Scientist: The target is the alpha-fimbriae chaperone protein from Gammaproteobacteria.

Target sequence: MWFHSSIDPRRGTLKNNGTLRVPLREIGICDADSSCKWIKEDATIYPDTERKLKTLTKTQGQKYKFRYFNWVNKTAEEADLPVVQ

Starting nanobody, numbered sequentially along the chain: QVQLVESGGGLVQAGDSLRLSCAASGRISGNFLFAWFRQAPGKEREFVAAIHWRRGSTYYADSVRGRFTISKDNAKNTVNLRMNSLKSEDTAIYYCAAIDLDLDFDDDDEDPYRYWGQGTQVTVSS

This is the structural model for those sequences.
């Protein structure tokens, strides 16, 4: 998978599990109703690396999403951000 | 240091198939990503499909998924685009592009592809 990431809310970190760089834009902290608070996190996350989230050291939410620039097809994308187990 | 040359464009009728080729000259590393873009008159250039050179993994625009197939030939250093079930909406100049993923580039770079071919015209008449 080219663009695939996960969040560890206990550590406040995001990991790129994909094979391509992820130009991260925002992290969404979402409740059960899929209502999200969006927090700016403007950074590029390289494959197999983690990044400590600058604006949040710990996150609390029911679900997480992220917004990133898909430079392969030149589109802004929004996707689910699974929690690391 | 890499040159890309497209070929295989032409005039066809709706429903026809066409095969485009992109010949790469120069040194191609395994961490290259190749893509096809197209530009119709009066429109912005749009993404069509991409392939990772070493992994062979592919990615398609929604408008062409299931009709177009991107592939590679390691021996010939070519990337191919087989276009089936062509529609008039597929009329465009098709460009081959590439990036070496080992290069560092700016987070704000909205067009990271460093190598581009001259384009080949595909015209689909109804």
């Amino acid at each position: 998978m080219w663009f695939h990431s996960s969040i560890d809310p206990r550590r406040g970190t995001l990991k790129n599990n994909g094979t391509l760089r992820v130009p991260l834009r925002e992290i969404g902290i979402c409740d059960a109703d899929s209502s999200c608070k969006w927090i700016k996190e403007d950074a590029t996350i390289y494959p197999d690396t983690e990044r400590k989230l600058k604006t949040l050291t710990k996150t609390q939410g029911q679900k997480y999403k992220f917004r990133y620039f898909n430079w392969v097809n030149k589109t802004a994308e929004e996707a689910d951000l699974p929690v690391v187990q | 240091q890499v040159q890309l040359v497209e070929s295989g464009g032409g005039l066809v009728q709706a429903g026809d198939s066409l095969r485009l080729s992109c010949a790469a000259s120069g040194r191609i590393s395994g961490n290259f990503l190749f893509a096809w873009f197209r530009q119709a008159p009066g429109k912005e250039r749009e993404f069509v499909a991409a392939i990772h050179w070493r992994r062979g993994s592919t990615y398609y625009a929604d408008s062409v998924r299931g009709r177009f197939t991107i592939s590679k030939d390691n021996a010939k250093n070519t990337v191919n685009l087989r276009m089936n079930s062509l529609k008039s909406e597929d009329t465009a100049i098709y460009y081959c592009a590439a990036i070496d993923l080992d290069l560092d580039f700016d987070d704000d770079d909205e067009d990271p592809y460093r190598y581009w071919g001259q384009g080949t015209q595909v015209t689909v008449s109804s």

Colleague: Every structure and every change in binding here is a computed prediction rather than a measurement.

Scientist: The binder's S57 lies against target W2 and hydrogen-bonds to it, while its D107 rests on target T44. Could S to I at position 57, with D to Y at position 107, boost binding?

Colleague: No, predicted binding falls. This variant has no reliable pose, so there are no contacts to explain the loss or separate the substitutions. The starting design remains the reference, the best so far, on which each variant is built.

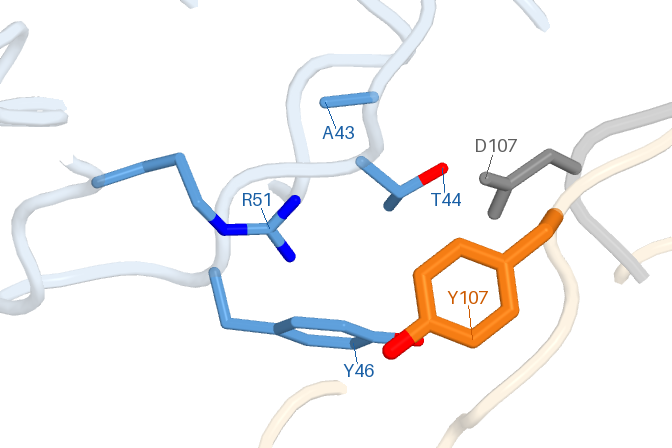
D to Y at position 107, with the old side chain gray, the new one orange, and target A43, T44, Y46 and R51 blue. In every panel, a dashed line is a polar contact in that particular model; the discussion ignores those that don't recur across predictions.

Scientist: Binder H52 only grazes target W2, and binder D107 rests on target T44. Does H to Q at position 52, with D to N at position 107, tend to improve or spoil binding?

Colleague: It tends to improve it in the prediction, and both substitutions enter the reference. Q52 settles against target W2 and L20 and hydrogen-bonds to T19, while N107 just brushes target R21. Binder I99 also gains contact with target W71, and binder L101 with target L20. Glutamine's flexible stem and polar tip plausibly suit this mixed surface, though either substitution could be responsible.

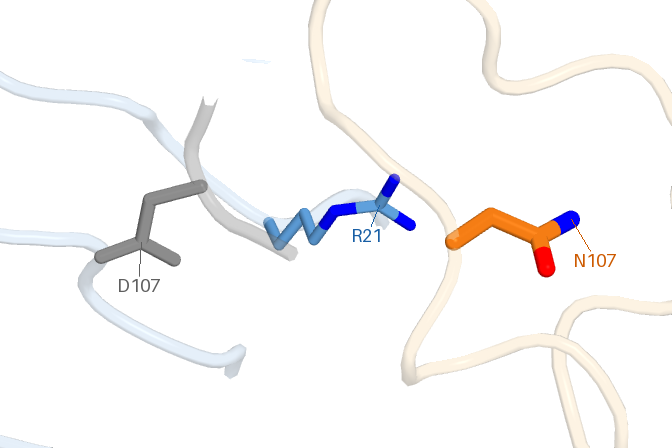
D to N at position 107 near target R21, with the old binder laid onto the new pose.

Scientist: Binder Y59 touches target W2 and N73 and hydrogen-bonds to N70 and N73. Binder L101 lies against target L20 and W71. Is a variant with Y to W at position 59 and L to P at position 101 going to bind worse?

Colleague: Yes, it is predicted to be far worse. W59 touches target W2 and F3 but lacks the tyrosine's hydrogen bonds. P101 keeps target W71 and gains a backbone hydrogen bond to R21, but loses L20. Binder L33 reaches target V72, and binder Q52 hydrogen-bonds to target W2. The lost contacts may outweigh these gains, and proline may also constrain the CDR3 loop unfavorably.

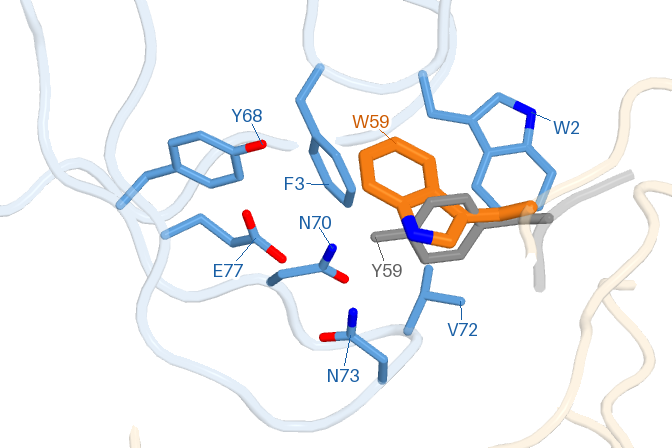
Y to W at position 59, among target residues including W2, F3, N70 and N73.

Scientist: Binder S57 hydrogen-bonds to target W2, and binder D109 forms a salt bridge with target R21 while touching P23. Could S to Y at position 57, with D to F at position 109, strengthen binding?

Colleague: No, predicted binding stays about level, so the reference stands. Y57 contacts target W2 and T19 without the hydrogen bond. F109 spreads over target R21, P23, T44, F69 and W71. Its salt bridge is gone, as is the one from binder D111 to target K74. Added aromatic contact may roughly repay the lost polar interactions.

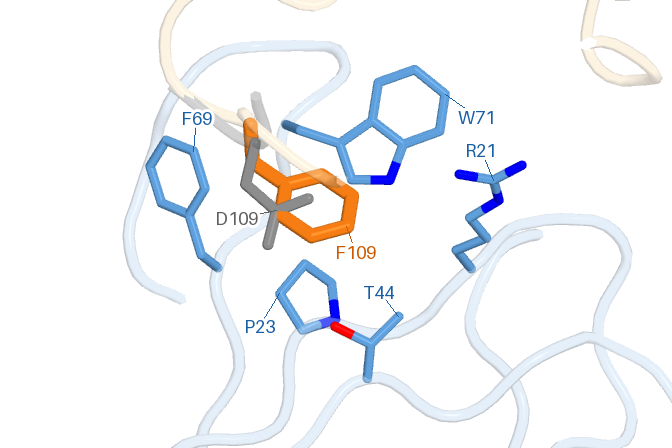
D to F at position 109, with target R21, P23, T44, F69 and W71.

Scientist: Binder D104 has only marginal contact with target R21, as does binder E110 with target F69 and K74. Does D to E at position 104, with E to D at position 110, help or hurt?

Colleague: It is predicted to hurt. E104 gains a hydrogen bond to target Y46, and D110 still skims target K74. Both charges are preserved, and the contacts do not explain the decline.

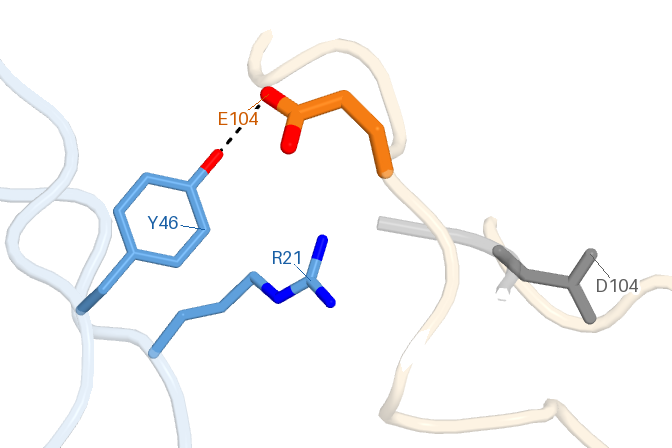
D to E at position 104 near target R21 and Y46, with the old binder laid onto the new pose.

Scientist: Binder L33 sits against target W2 and L20, and binder I99 against target W71. Will L to F at position 33, with I to M at position 99, bind worse?

Colleague: Yes, modelled binding is worse. F33 keeps its partners and adds target W71 and V72, and M99 stays on target W71. However, binder Q52 loses its packing against target W2 and L20. The larger ring may crowd the glutamine out, although the methionine could contribute too.

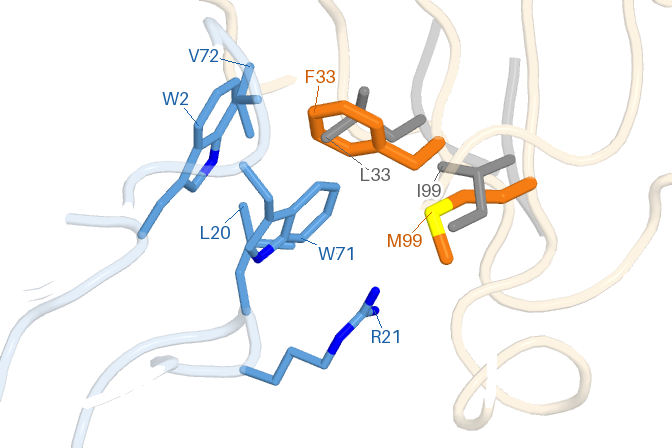
L to F at position 33 and I to M at position 99, with target W2, L20, R21, W71 and V72.

Scientist: Binder Y113 leans on target V72 and hydrogen-bonds to its backbone. Could Y to S at position 113 boost binding?

Colleague: No, it is expected to reduce binding. S113 makes no lasting contact, and the pose shifts. Binder L33 trades target L20 for V72, and binder D104 hydrogen-bonds to target Y46, while binder F37 and Q52 lose target K74 and W2, respectively. Serine also has a hydroxyl, but is probably too short to place it where tyrosine does.

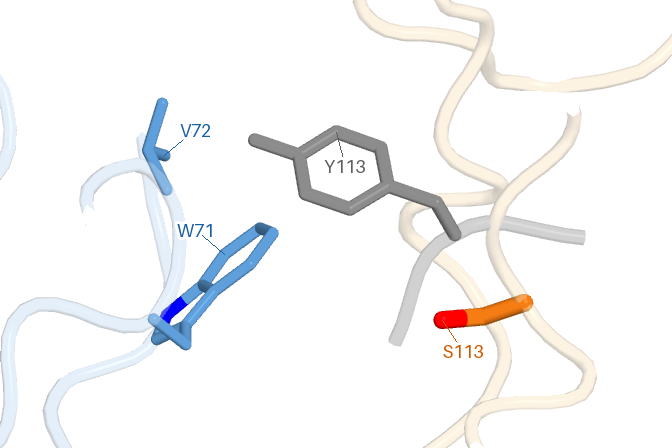
Y to S at position 113, with target W71 and V72.

Scientist: Take that same tyrosine, bonded to the backbone of target V72. Does Y to R at position 113 tend to improve or spoil binding?

Colleague: It spoils predicted binding severely. R113 finds no stable partner, and binder L33, F37 and Q52 lose the same contacts as with serine. Binder D109 gains hydrogen bonds to target R21 and Y46, and binder E110 meets target P23. Length and hydrogen-bond donors seem insufficient here, which suggests that the rigid ring and its hydroxyl help position the binder.

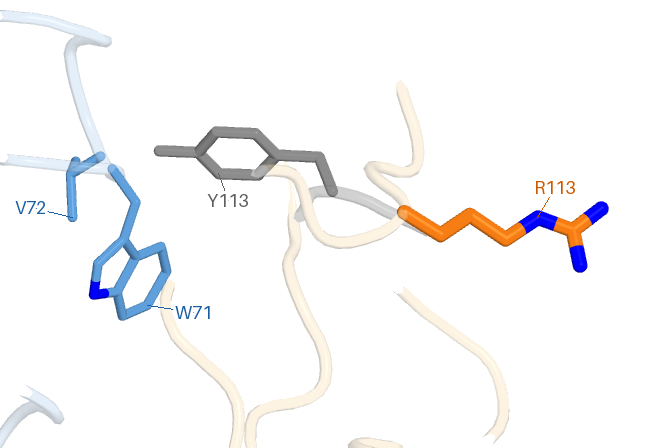
Y to R at position 113, with target W71 and V72.

Scientist: Binder I51 hardly reaches target W2, while binder Y59 touches target W2 and N73 and hydrogen-bonds to N70 and N73. Is I to T at position 51, with Y to F at position 59, going to weaken binding?

Colleague: Yes, computed binding is weaker. T51 remains at the fringe of target W2. F59 keeps the ring contacts but has no hydroxyl for the hydrogen bonds. That loss might matter, or threonine might disturb the support for CDR2. This pair cannot separate the two.

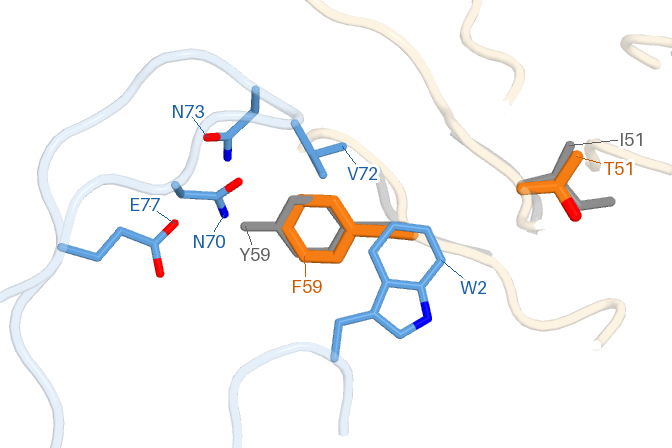
Y to F at position 59 and I to T at position 51, with target W2, N70, V72, N73 and E77.

Scientist: Binder D108 only brushes target R21. Could D to N at position 108 raise affinity?

Colleague: No, predicted affinity stays about level, and the reference keeps D108. N108 has no persistent contact with the target, so this charge probably contributes little.

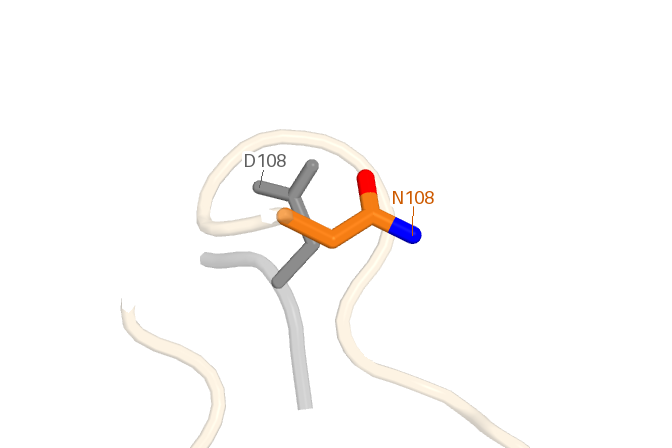
D to N at position 108, with no target residue close enough to be drawn.

Scientist: Binder L103 has no regular contact with the target, and binder D111 forms a salt bridge with target K74. Does L to Y at position 103, with D to N at position 111, improve or spoil binding?

Colleague: It is predicted to improve it, and both substitutions join the reference. Neither new residue holds a target contact, and binder F37 also loses target K74. Elsewhere, binder D104 settles on target R21, and binder D109 gains a salt bridge to target R25 and contact with F69. The benefit may be indirect, through how CDR3 sits, and cannot be assigned to either substitution.

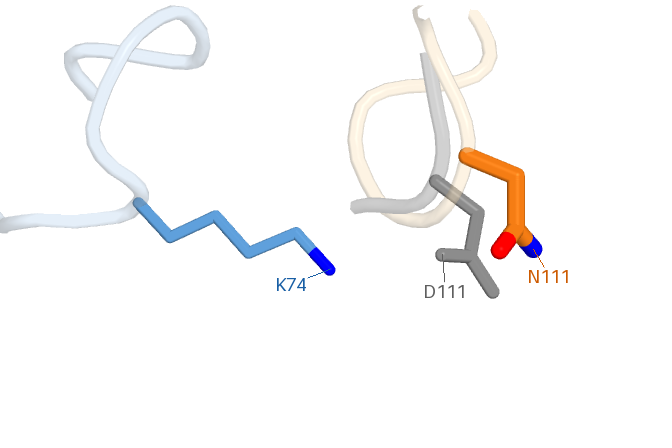
D to N at position 111, with target K74.

Scientist: In this reference, binder Y59 rests on target W2 and N73 and hydrogen-bonds to N73 and E77. Is the variant with Y to V at position 59 going to bind worse?

Colleague: No, it is predicted to bind better, and becomes the reference. V59 retains only the contact with target W2, so the contacts alone do not explain the gain. The hydrogen bonds appear dispensable in this setting. A compact, branched side chain may fit more easily than a ring, which is consistent with the tryptophan and phenylalanine variants.

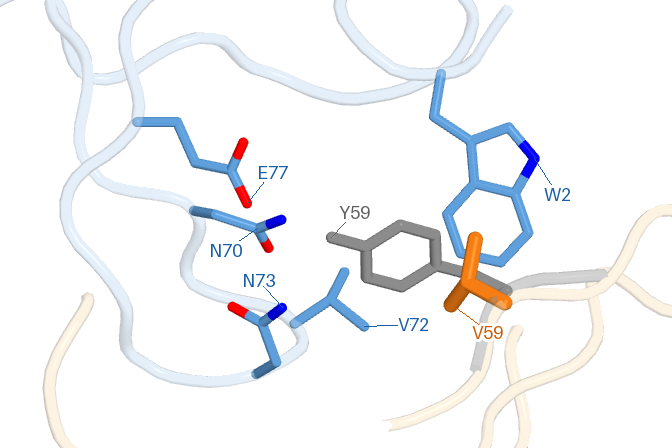
Y to V at position 59, with target W2, N70, V72, N73 and E77.

Scientist: Binder S57 still touches target W2 and hydrogen-bonds to it. Could S to V at position 57 boost binding?

Colleague: No, predicted binding drops. V57 touches target W2, but its side chain cannot hydrogen-bond, and binder Q52 bonds to that tryptophan instead. A small hydroxyl probably suits this spot. The earlier tyrosine variant loses the bond and stays level, but its phenylalanine at position 109 may compensate.

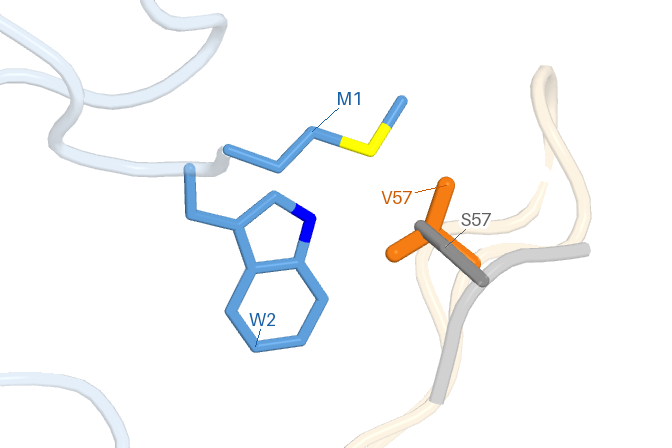
S to V at position 57, with target M1 and W2.

Scientist: Binder E110 has a backbone hydrogen bond to target K74, and binder P112 lies against target W71. Does E to I at position 110, with P to R at position 112, tend to help or harm?

Colleague: It harms modelled binding greatly, and the pose shifts. I110 contacts target R21 and Y46, with a backbone hydrogen bond to R21, while R112 holds nothing steadily. Binder F37 and N111 pick up target K74 and W71, respectively, but binder D104 and D109 lose their salt bridges to target R21, and D109 leaves target P23. Proline may both cover the tryptophan and shape the loop, though its part is not isolated.

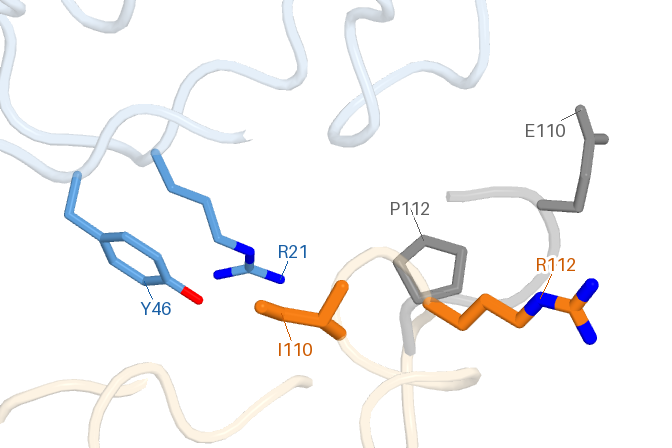
E to I at position 110 and P to R at position 112 near target R21 and Y46, with the old binder laid onto the new pose.

Scientist: Binder Q52 contacts target W2 and L20 and hydrogen-bonds to T19, and binder E110 has its backbone bond to target K74. Will Q to V at position 52, with E to Y at position 110, bind worse?

Colleague: Yes, the prediction is worse. V52 keeps only target W2. Y110 preserves the backbone bond and adds contact with target F69. Valine's shorter reach and missing amide offer the likelier explanation, but the tyrosine cannot be cleared.

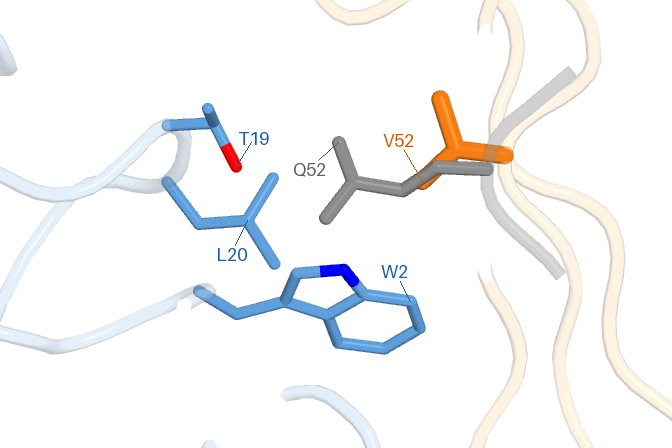
Q to V at position 52, with target W2, T19 and L20.

Scientist: Binder T58 just grazes target W2, and binder N107 now rests on target T44 and hydrogen-bonds to Y46. Could T to E at position 58, with N to D at position 107, strengthen binding?

Colleague: No, it is expected to weaken binding sharply. E58 still hardly meets target W2, while D107 gives up target T44 and Y46 for a faint contact with R21. Asparagine's side chain can donate a hydrogen bond where charged aspartate cannot, and another charge may unsettle this acidic loop. The added charge at position 58 could also matter.

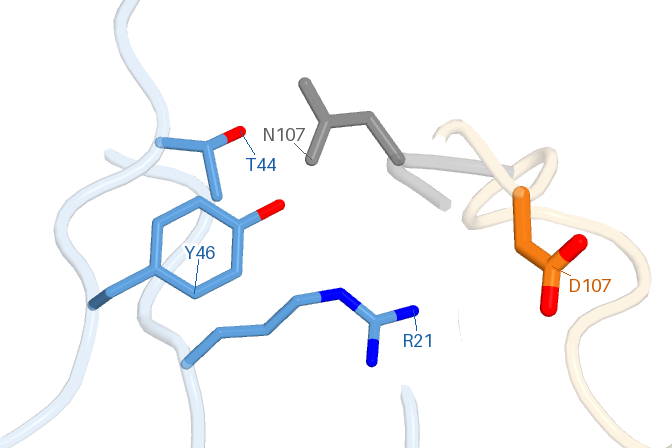
N to D at position 107, with target R21, T44 and Y46.

Scientist: Binder D109 forms salt bridges with target R21 and R25 and sits against P23 and F69. Does D to S at position 109 improve or spoil binding?

Colleague: It spoils predicted binding badly. S109 retains only a glancing contact with target F69. Serine probably offers neither the charge to pair with the arginines nor the bulk to fill the site. Phenylalanine, in the earlier level variant, also lacks charge but supplies broad contact.

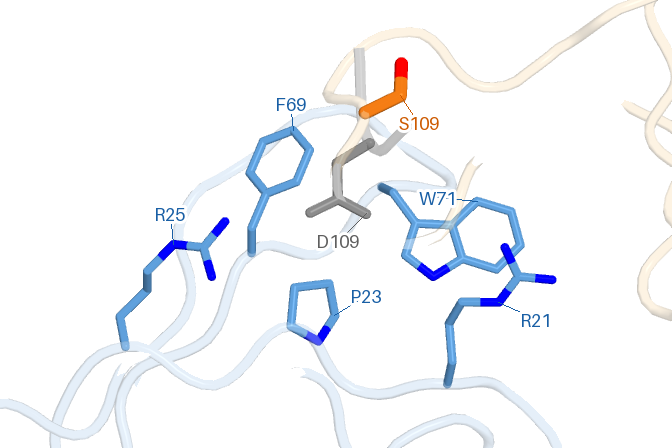
D to S at position 109, with target R21, P23, R25, F69 and W71.

Scientist: Binder V59 touches target W2, and binder Y113 lies on target V72, bonded to its backbone. Is a variant with V to Y at position 59 and Y to K at position 113 going to bind worse?

Colleague: Yes, far worse in the prediction. Y59 touches target W2 without regaining its hydrogen bonds, K113 has no steady partner, and the pose moves. Binder L33 trades target L20 for V72, and binder D109 gains hydrogen bonds to target R21 and Y46. Target W2 loses its contact with binder Q52 and its hydrogen bond with binder S57. Both substitutions plausibly cost something, given the single substitutions at these positions.

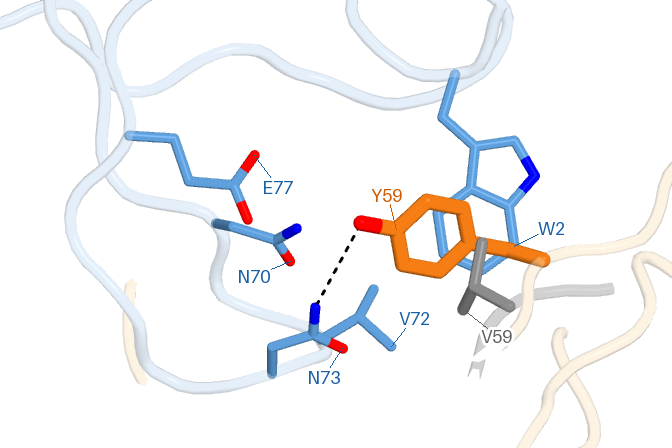
V to Y at position 59, with target W2, N70, V72, N73 and E77.

Scientist: Which design is best overall?

Colleague: The one carrying H to Q at position 52, Y to V at 59, L to Y at 103, and D to N at both 107 and 111. It is predicted to bind far better than the starting design, with moderate confidence in the modelled interface.

Final sequence: QVQLVESGGGLVQAGDSLRLSCAASGRISGNFLFAWFRQAPGKEREFVAAIQWRRGSTVYADSVRGRFTISKDNAKNTVNLRMNSLKSEDTAIYYCAAIDLDYDFDNDDENPYRYWGQGTQVTVSS

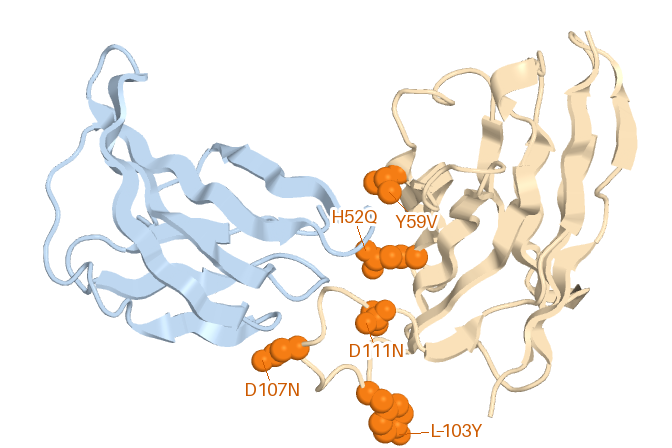
The whole final complex, with the target pale blue, the binder pale orange, and side chains that differ from the start as orange spheres.

Scientist: What does this target want from a binder?

Colleague: Around target W2 and L20, the predictions favor modest nonpolar side chains, as in binder L33, A50 and V59, beside well-placed polar ones: serine at 57 bonding to target W2, and glutamine at 52 reaching target T19. Target W71 is covered by nonpolar binder I99, L101 and P112. Binder F47 lies on target V72 and N73, and tyrosine at 113 appears to anchor the pose at target V72.

At target R21 and R25, they favor aspartate at binder position 109, supported by binder D104 on R21. Nearby, target T44 and Y46 seem to suit a neutral amide at 107, while the salt bridge to target K74 appears expendable.

The clearest things to avoid are replacing Y113, shrinking D109 to serine, and putting valine at 57. Paired substitutions also caution, less directly, against replacing P112 or adding bulk at 33 or 59. Extra contacts alone are a poor guide, since the predictions generally disfavor variants that gain them while disturbing these anchors.